A glutamate projects from a helix of the target, a tetratricopeptide repeat protein from Dictyostelium. Around it lie another glutamate, several lysines and a patch of leucines, and this is the site a nanobody faces. The structures and outcomes below all come from computation, and none was measured.

Target sequence: MSTTNNTPTPTPTSTPQYNKPSILSPVRLLEKLSKIDEGSRENTPIPSTATLLMITGMQSIGKNQKVAGEKLTKALEAAEKNKNQEELAAALLGLGYFYITTTDYDKSIQLYNASLAIWKQIHGNDFIHLADLILDIAKIYQCQNNEVEFKKTIESYQTLFKNNNKTPPTTCG

Starting nanobody: EVQLVESGGGLVQTGDSLRLSCAASGSDISRYSLAWFRQAPGKQRELVARVWRVGFKEYADFAKVRFTISRDTAKQTVYLQMSSLRPEDTAVYYCAVRDDGEWYWGQGTQVTVSS

Folding the sequences together gives this model.
Amino acid sequence: MSTTNNTPTPTPTSTPQYNKPSILSPVRLLEKLSKIDEGSRENTPIPSTATLLMITGMQSIGKNQKVAGEKLTKALEAAEKNKNQEELAAALLGLGYFYITTTDYDKSIQLYNASLAIWKQIHGNDFIHLADLILDIAKIYQCQNNEVEFKKTIESYQTLFKNNNKTPPTTCG
Amino acid sequence: EVQLVESGGGLVQTGDSLRLSCAASGSDISRYSLAWFRQAPGKQRELVARVWRVGFKEYADFAKVRFTISRDTAKQTVYLQMSSLRPEDTAVYYCAVRDDGEWYWGQGTQVTVSS
Repeated sequence: MSTTNNTPTPTPTSTPQYNKPSILSPVRLLEKLSKIDEGSRENTPIPSTATLLMITGMQSIGKNQKVAGEKLTKALEAAEKNKNQEELAAALLGLGYFYITTTDYDKSIQLYNASLAIWKQIHGNDFIHLADLILDIAKIYQCQNNEVEFKKTIESYQTLFKNNNKTPPTTCG
Repeated sequence: EVQLVESGGGLVQTGDSLRLSCAASGSDISRYSLAWFRQAPGKQRELVARVWRVGFKEYADFAKVRFTISRDTAKQTVYLQMSSLRPEDTAVYYCAVRDDGEWYWGQGTQVTVSS
């Protein structure tokens, strides 16, 4: 591990590595997982309540955490009500990411795993673009110091590449 | 119309464990968010634990360590496992289902924790 100039924010983390794990924002994950809006941008219908709450809730993270949490919780509630599974999976990532920013890793891991399960139902278990989400899940388990689930998740990541006849970019991320 | 019947309440001592059950009928509970609420004398009903339709679980701060919500969709039952009970846990406990933005409650079961 190379040295970084930044003092690690959490000194209490048992083995603070100078490289902090980076969790992708849900917007970046969704670019690969959802391909619905490939066409014209201005003739797109008005976003659903769930999508609007997720977008505006995500925009509030780091600015007004109370509003972010409220909007992202309401986004999940709205998404559970409708039949759009992609919106449900997206709302789960949005709220899960919020709990990452508040270090509530027990909540974030539940939400990320629920989202992964839906993306697998939509795209199949071997969809290569699940890789980034699976890696983020591994990073959340690492934040929990949950070595058993971390290892299982890394094995799932490696198996995904094997089943696609590809080599992962790194053997341990 | 969903009907909810709570059971498993009673009188217990400080430190005991107790499992509350909520039998649901009229609709498949796998389609709903489910919760336990409690109401102590003279206080407002408060959330204890919620299990969302997707399986995500949330707990009130007082419940995070000591209580576990779960559901069994095959039995159409939701549970609240309570451990390390304290006198301040004395309340009527209500099972609830979330439908169309509103909570629907059962009749409640009394839990009394003595010193």

Residues are numbered sequentially along each chain, without an antibody numbering scheme. The glutamate is the target's E80. Each candidate carries mutations in the nanobody and is compared with the incumbent, the best design so far, which is initially the starting one.

## Candidate 1

What does R50G do in CDR2? It ranks far worse. R50 forms a salt bridge with the target's E77, and with glycine the model cannot place the nanobody confidently. Losing that charge pair is a likely cause.

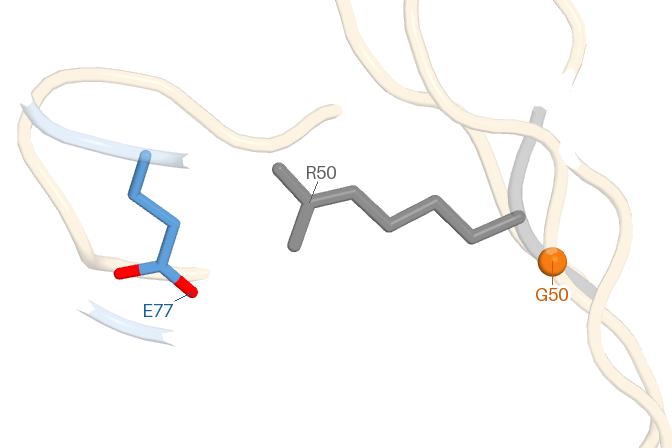
R50G beside the target's E77, with the old side chain in gray, the new one in orange and target residues in blue. The close-ups each come from a single predicted structure, whose polar contacts are dashed; the discussion ignores those that don't recur across predictions.

## Candidate 2

How do F56L in CDR2 and D100Y in CDR3 fare together? Far worse, with no reliable binding mode. F56 rests against the target's K107, Q110 and L111, while D100 pairs with its K81. Leucine offers less surface and tyrosine lacks the negative charge, but their effects cannot be separated.

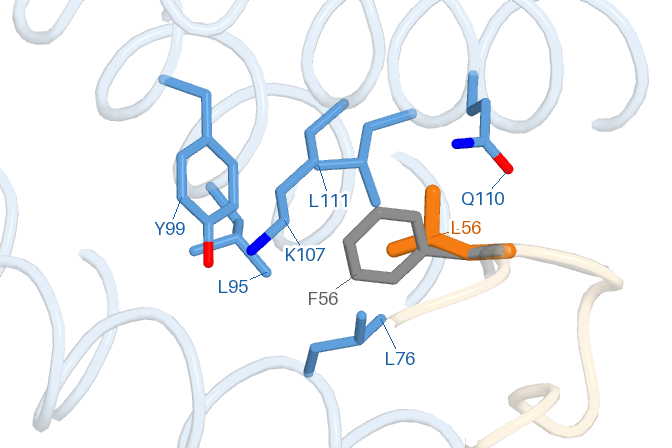
F56L, overlaid on the incumbent's pose, near the target's K107, Q110 and L111.

## Candidate 3

Where does V54N, in CDR2, rank? Far below the incumbent, and its placement is uncertain. V54 lies against the target's L88, L92 and E80, and hydrogen-bonds to E80 through its backbone. A polar amide probably suits those leucines poorly.

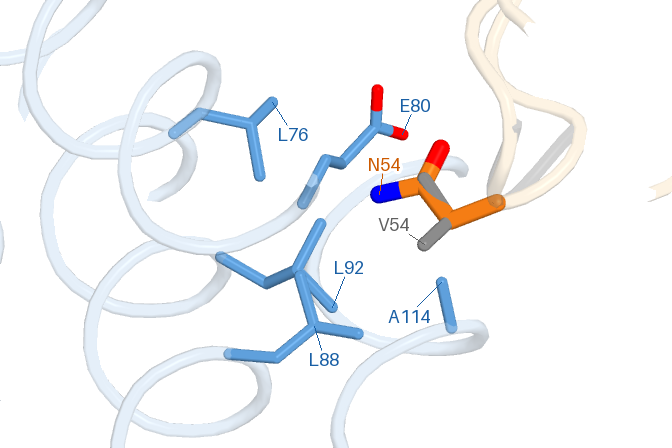
V54N, overlaid on the incumbent's pose, near the target's E80, L88 and L92.

## Candidate 4

What comes of combining F56G with R98K in CDR3? The candidate ranks far worse and finds no dependable pose. Glycine removes the ring lying on the target's K107, Q110 and L111. Lysine keeps the charge that R98 offers the target's E77 but changes its reach and shape. Either could matter.

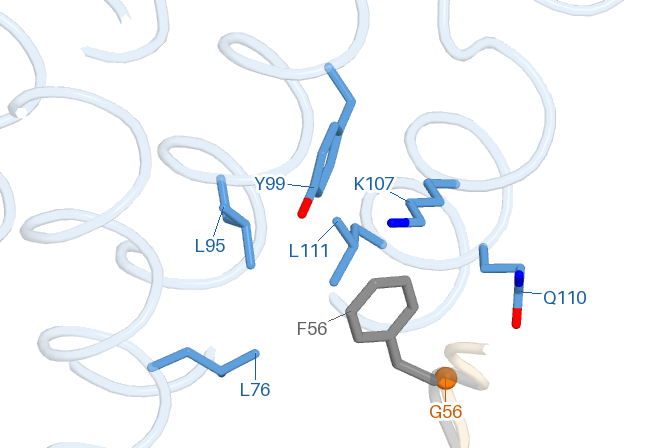
F56G, overlaid on the incumbent's pose, near the target's K107, Q110 and L111.

## Candidate 5

How does R50L compare? It ranks far worse. Leucine makes no lasting target contact in place of the E77 salt bridge. The nanobody's W52 leaves the target's T73, and its R53 loses its hydrogen bonds to E80. Its S33 and R98 pick up E80, while its K64 nears the target's like-charged K107. The arginine seems to hold the wider interface in position.

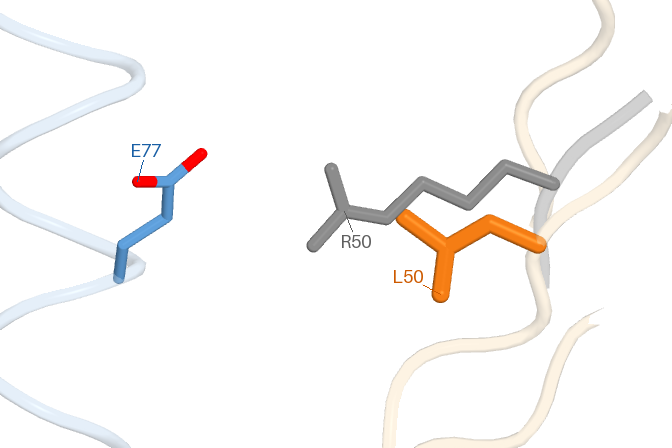
R50L beside the target's E77.

## Candidate 6

What happens with V54P and F56M? The pair ranks far worse, without a trustworthy pose. Proline lacks a backbone NH, which could disrupt position 54's hydrogen bond to the target's E80. Methionine replaces the ring on the target's L111 with a flexible chain, but this pairing cannot judge it separately.

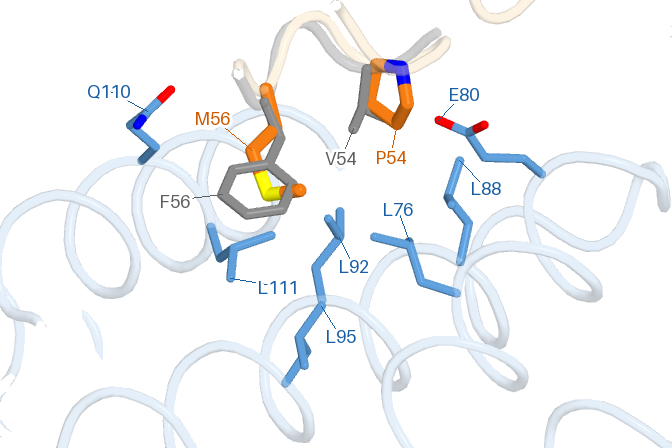
V54P and F56M, overlaid on the incumbent's pose, near the target's E80, L88, L92 and L111.

## Candidate 7

And F56P with K57Y? This ranks far worse too, and the model settles on no clear arrangement. In the incumbent, both F56's ring and K57's backbone meet the target's Q110. Proline may distort this stretch of CDR2, though tyrosine could also contribute.

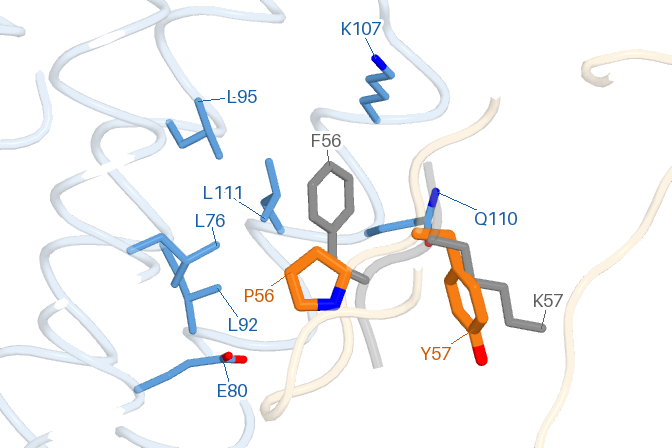
F56P and K57Y, overlaid on the incumbent's pose, near the target's K107, Q110 and L111.

## Candidate 8

What is the effect of R98Y? It ranks worse. Tyrosine touches and hydrogen-bonds to the target's E77, but the salt bridge is gone. The nanobody's R31 also approaches the target's K83, another positive charge. A neutral donor appears to be an incomplete substitute for arginine.

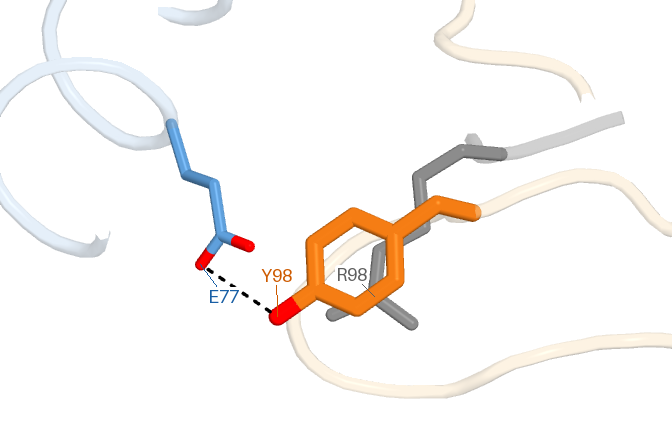
R98Y beside the target's E77.

## Candidate 9

How does K57L do? Worse than the incumbent. The backbone hydrogen bond to the target's Q110 survives, but the nanobody's V54 loses contact with the target's L92. The side chain at 57 may therefore influence how the loop sits.

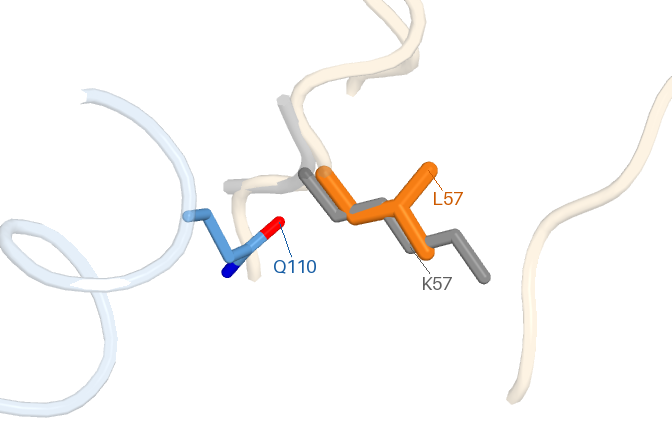
K57L beside the target's Q110.

## Candidate 10

What follows from S33P in CDR1 with R53Y in CDR2? A far worse rank, and no convincing pose. S33 has no stable target contact, whereas R53 lies against the target's E80 and hydrogen-bonds with it. Proline might strain CDR1, or the rigid tyrosine ring might fit badly beside E80.

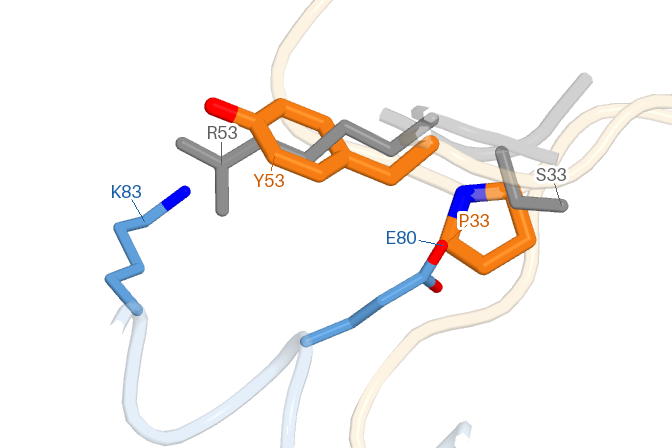
R53Y and S33P near the target's E80 and K83.

## Candidate 11

How do R50Y and R53Y fare? They rank far worse, leaving the binding mode unresolved. The incumbent's arginines meet the target's E77 and E80, respectively. Losing R50 has already proved costly alone, so this says little about position 53.

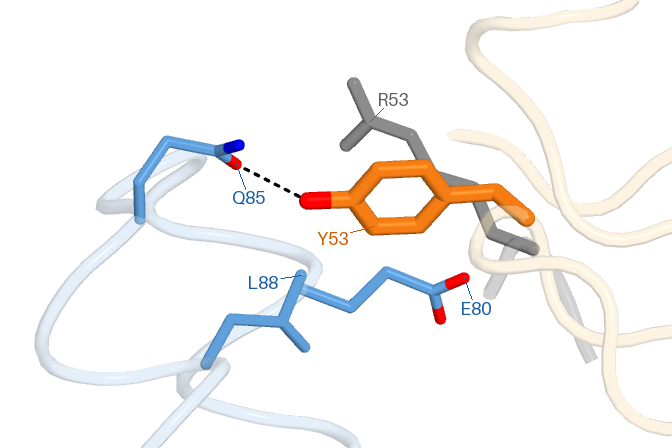
R53Y near the target's E80, Q85 and L88.

## Candidate 12

What about V54W with E58L, both in CDR2? The result ranks far worse and cannot be positioned with confidence. Tryptophan may be too large for valine's place against the target's L88 and L92, and leucine cannot make E58's salt bridge with the target's K107. Neither mutation is isolated.

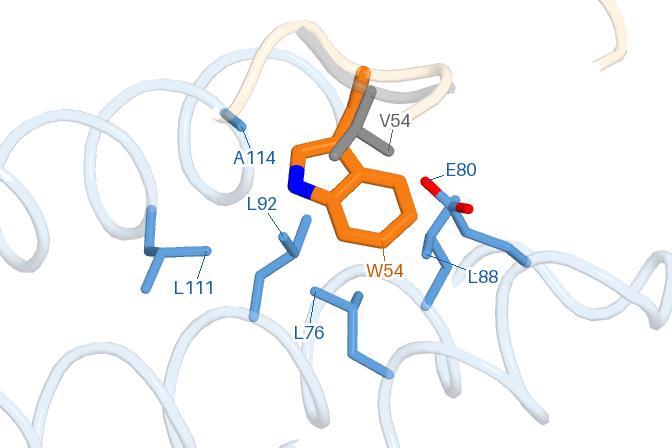
V54W, overlaid on the incumbent's pose, near the target's E80, L88 and L92.

## Candidate 13

Where does W52Y, in CDR2, land? It ranks far worse. Tryptophan spans the target's T73, L76, E77 and E80, while tyrosine reaches only L76 and E80. The broader double ring probably covers this helix more fully.

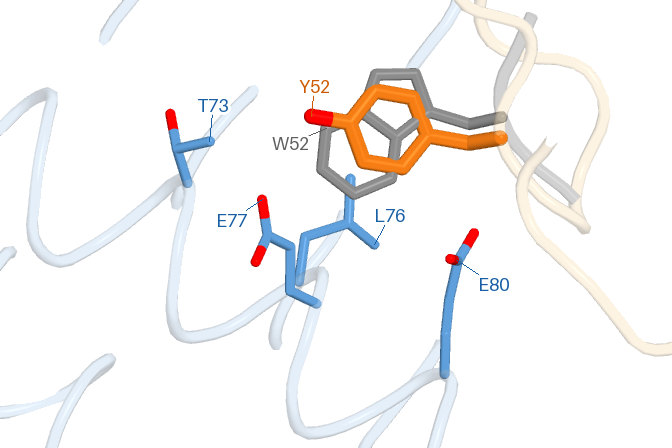
W52Y against the target's T73, L76, E77 and E80.

## Candidate 14

What do R53G and F56M do together? They rank better, and this candidate becomes the incumbent. Glycine keeps the backbone hydrogen bond to the target's E80 while giving up arginine's other contacts there. Methionine retains the target's K107, Q110 and L111.

The nanobody's R31 now hydrogen-bonds to the backbone of the target's K81 and rests against K83, despite their like charges. Removing arginine's bulk may let CDR1 come closer, but neither mutation can take the credit alone.

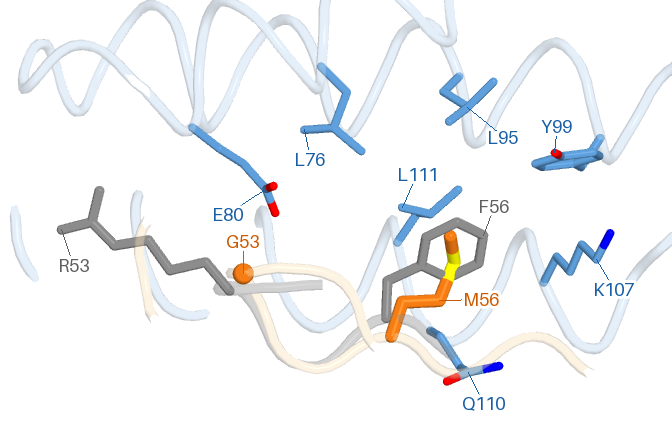
F56M and R53G near the target's E80, K107, Q110 and L111.

## Candidate 15

How does M56Y fare in this background? It ranks better and is carried forward with R53G. Like methionine, tyrosine touches the target's K107, Q110 and L111. Its ring may suit the leucine while its hydroxyl tolerates the polar surroundings.

The contacts change elsewhere. The nanobody's Y32 meets the target's K83, and S33 hydrogen-bonds to E80 through both backbone and side chain. R31 loses its bond to K81 and its charge proximity to K83, and W52 leaves T73. The gain may reflect this resettling of CDR1.

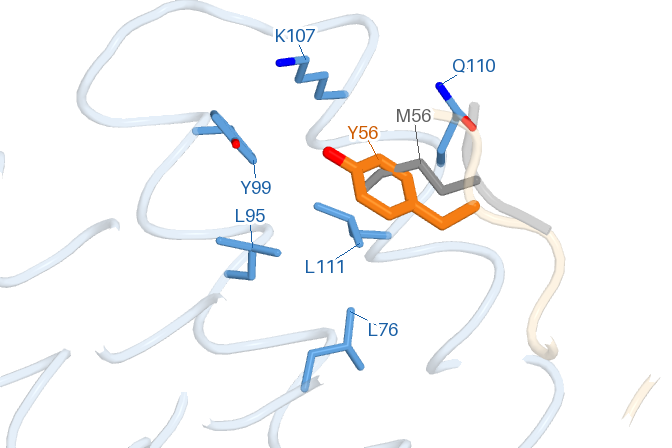
M56Y near the target's K107, Q110 and L111.

## Candidate 16

What does V54I do? It ranks far worse. Isoleucine keeps valine's contacts with the target's L88 and L92, and adds packing and a backbone hydrogen bond at E80. The nanobody's R31 and Y32 engage the target's K81, and W52 regains T73. However, Y32 leaves K83 and S33 loses its bonds to E80. The extra carbon may displace CDR1, though these exchanges do not fully explain so large a drop.

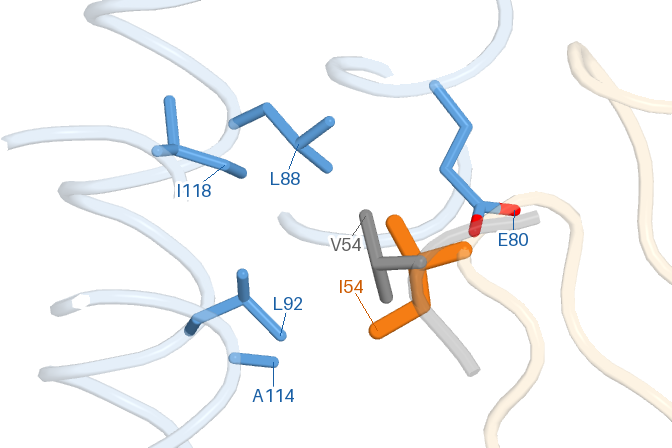
V54I near the target's E80, L88 and L92.

## What the predictions favor

The best design overall is candidate 15, which carries R53G and F56Y relative to the start. It ranks better than the starting nanobody, and its interface is confidently predicted.

Final nanobody: EVQLVESGGGLVQTGDSLRLSCAASGSDISRYSLAWFRQAPGKQRELVARVWGVGYKEYADFAKVRFTISRDTAKQTVYLQMSSLRPEDTAVYYCAVRDDGEWYWGQGTQVTVSS

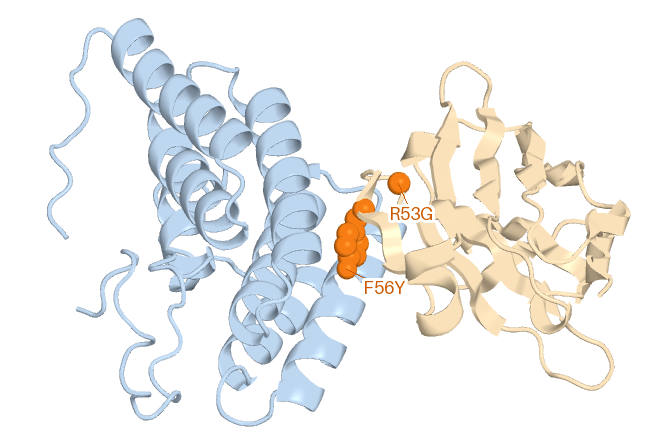
The final complex, with the target in pale blue, the nanobody in pale orange and the side chains changed by R53G and F56Y as orange spheres.

The predictions favor positive charge facing the target's glutamates: the nanobody's R50 pairs with E77 and E80, and R98 with E77. E80 also takes hydrogen bonds from the nanobody's S33 and the backbone of G53, so position 53 needs no long side chain. The nanobody's D100 pairs with the target's K81, although its contribution is never tested alone.

For packing, they favor tryptophan at nanobody position 52 across the target's L76, E77 and E80, and valine at 54 against L88 and L92. Tyrosine is preferred to methionine at 56, against K107, Q110 and L111, with lysine kept at 57, whose backbone bonds to Q110.

The changes to avoid are neutral replacements for R50 or R98, a smaller ring at 52, leucine at 57, and a polar or larger side chain at 54, where even one added carbon ranks far worse.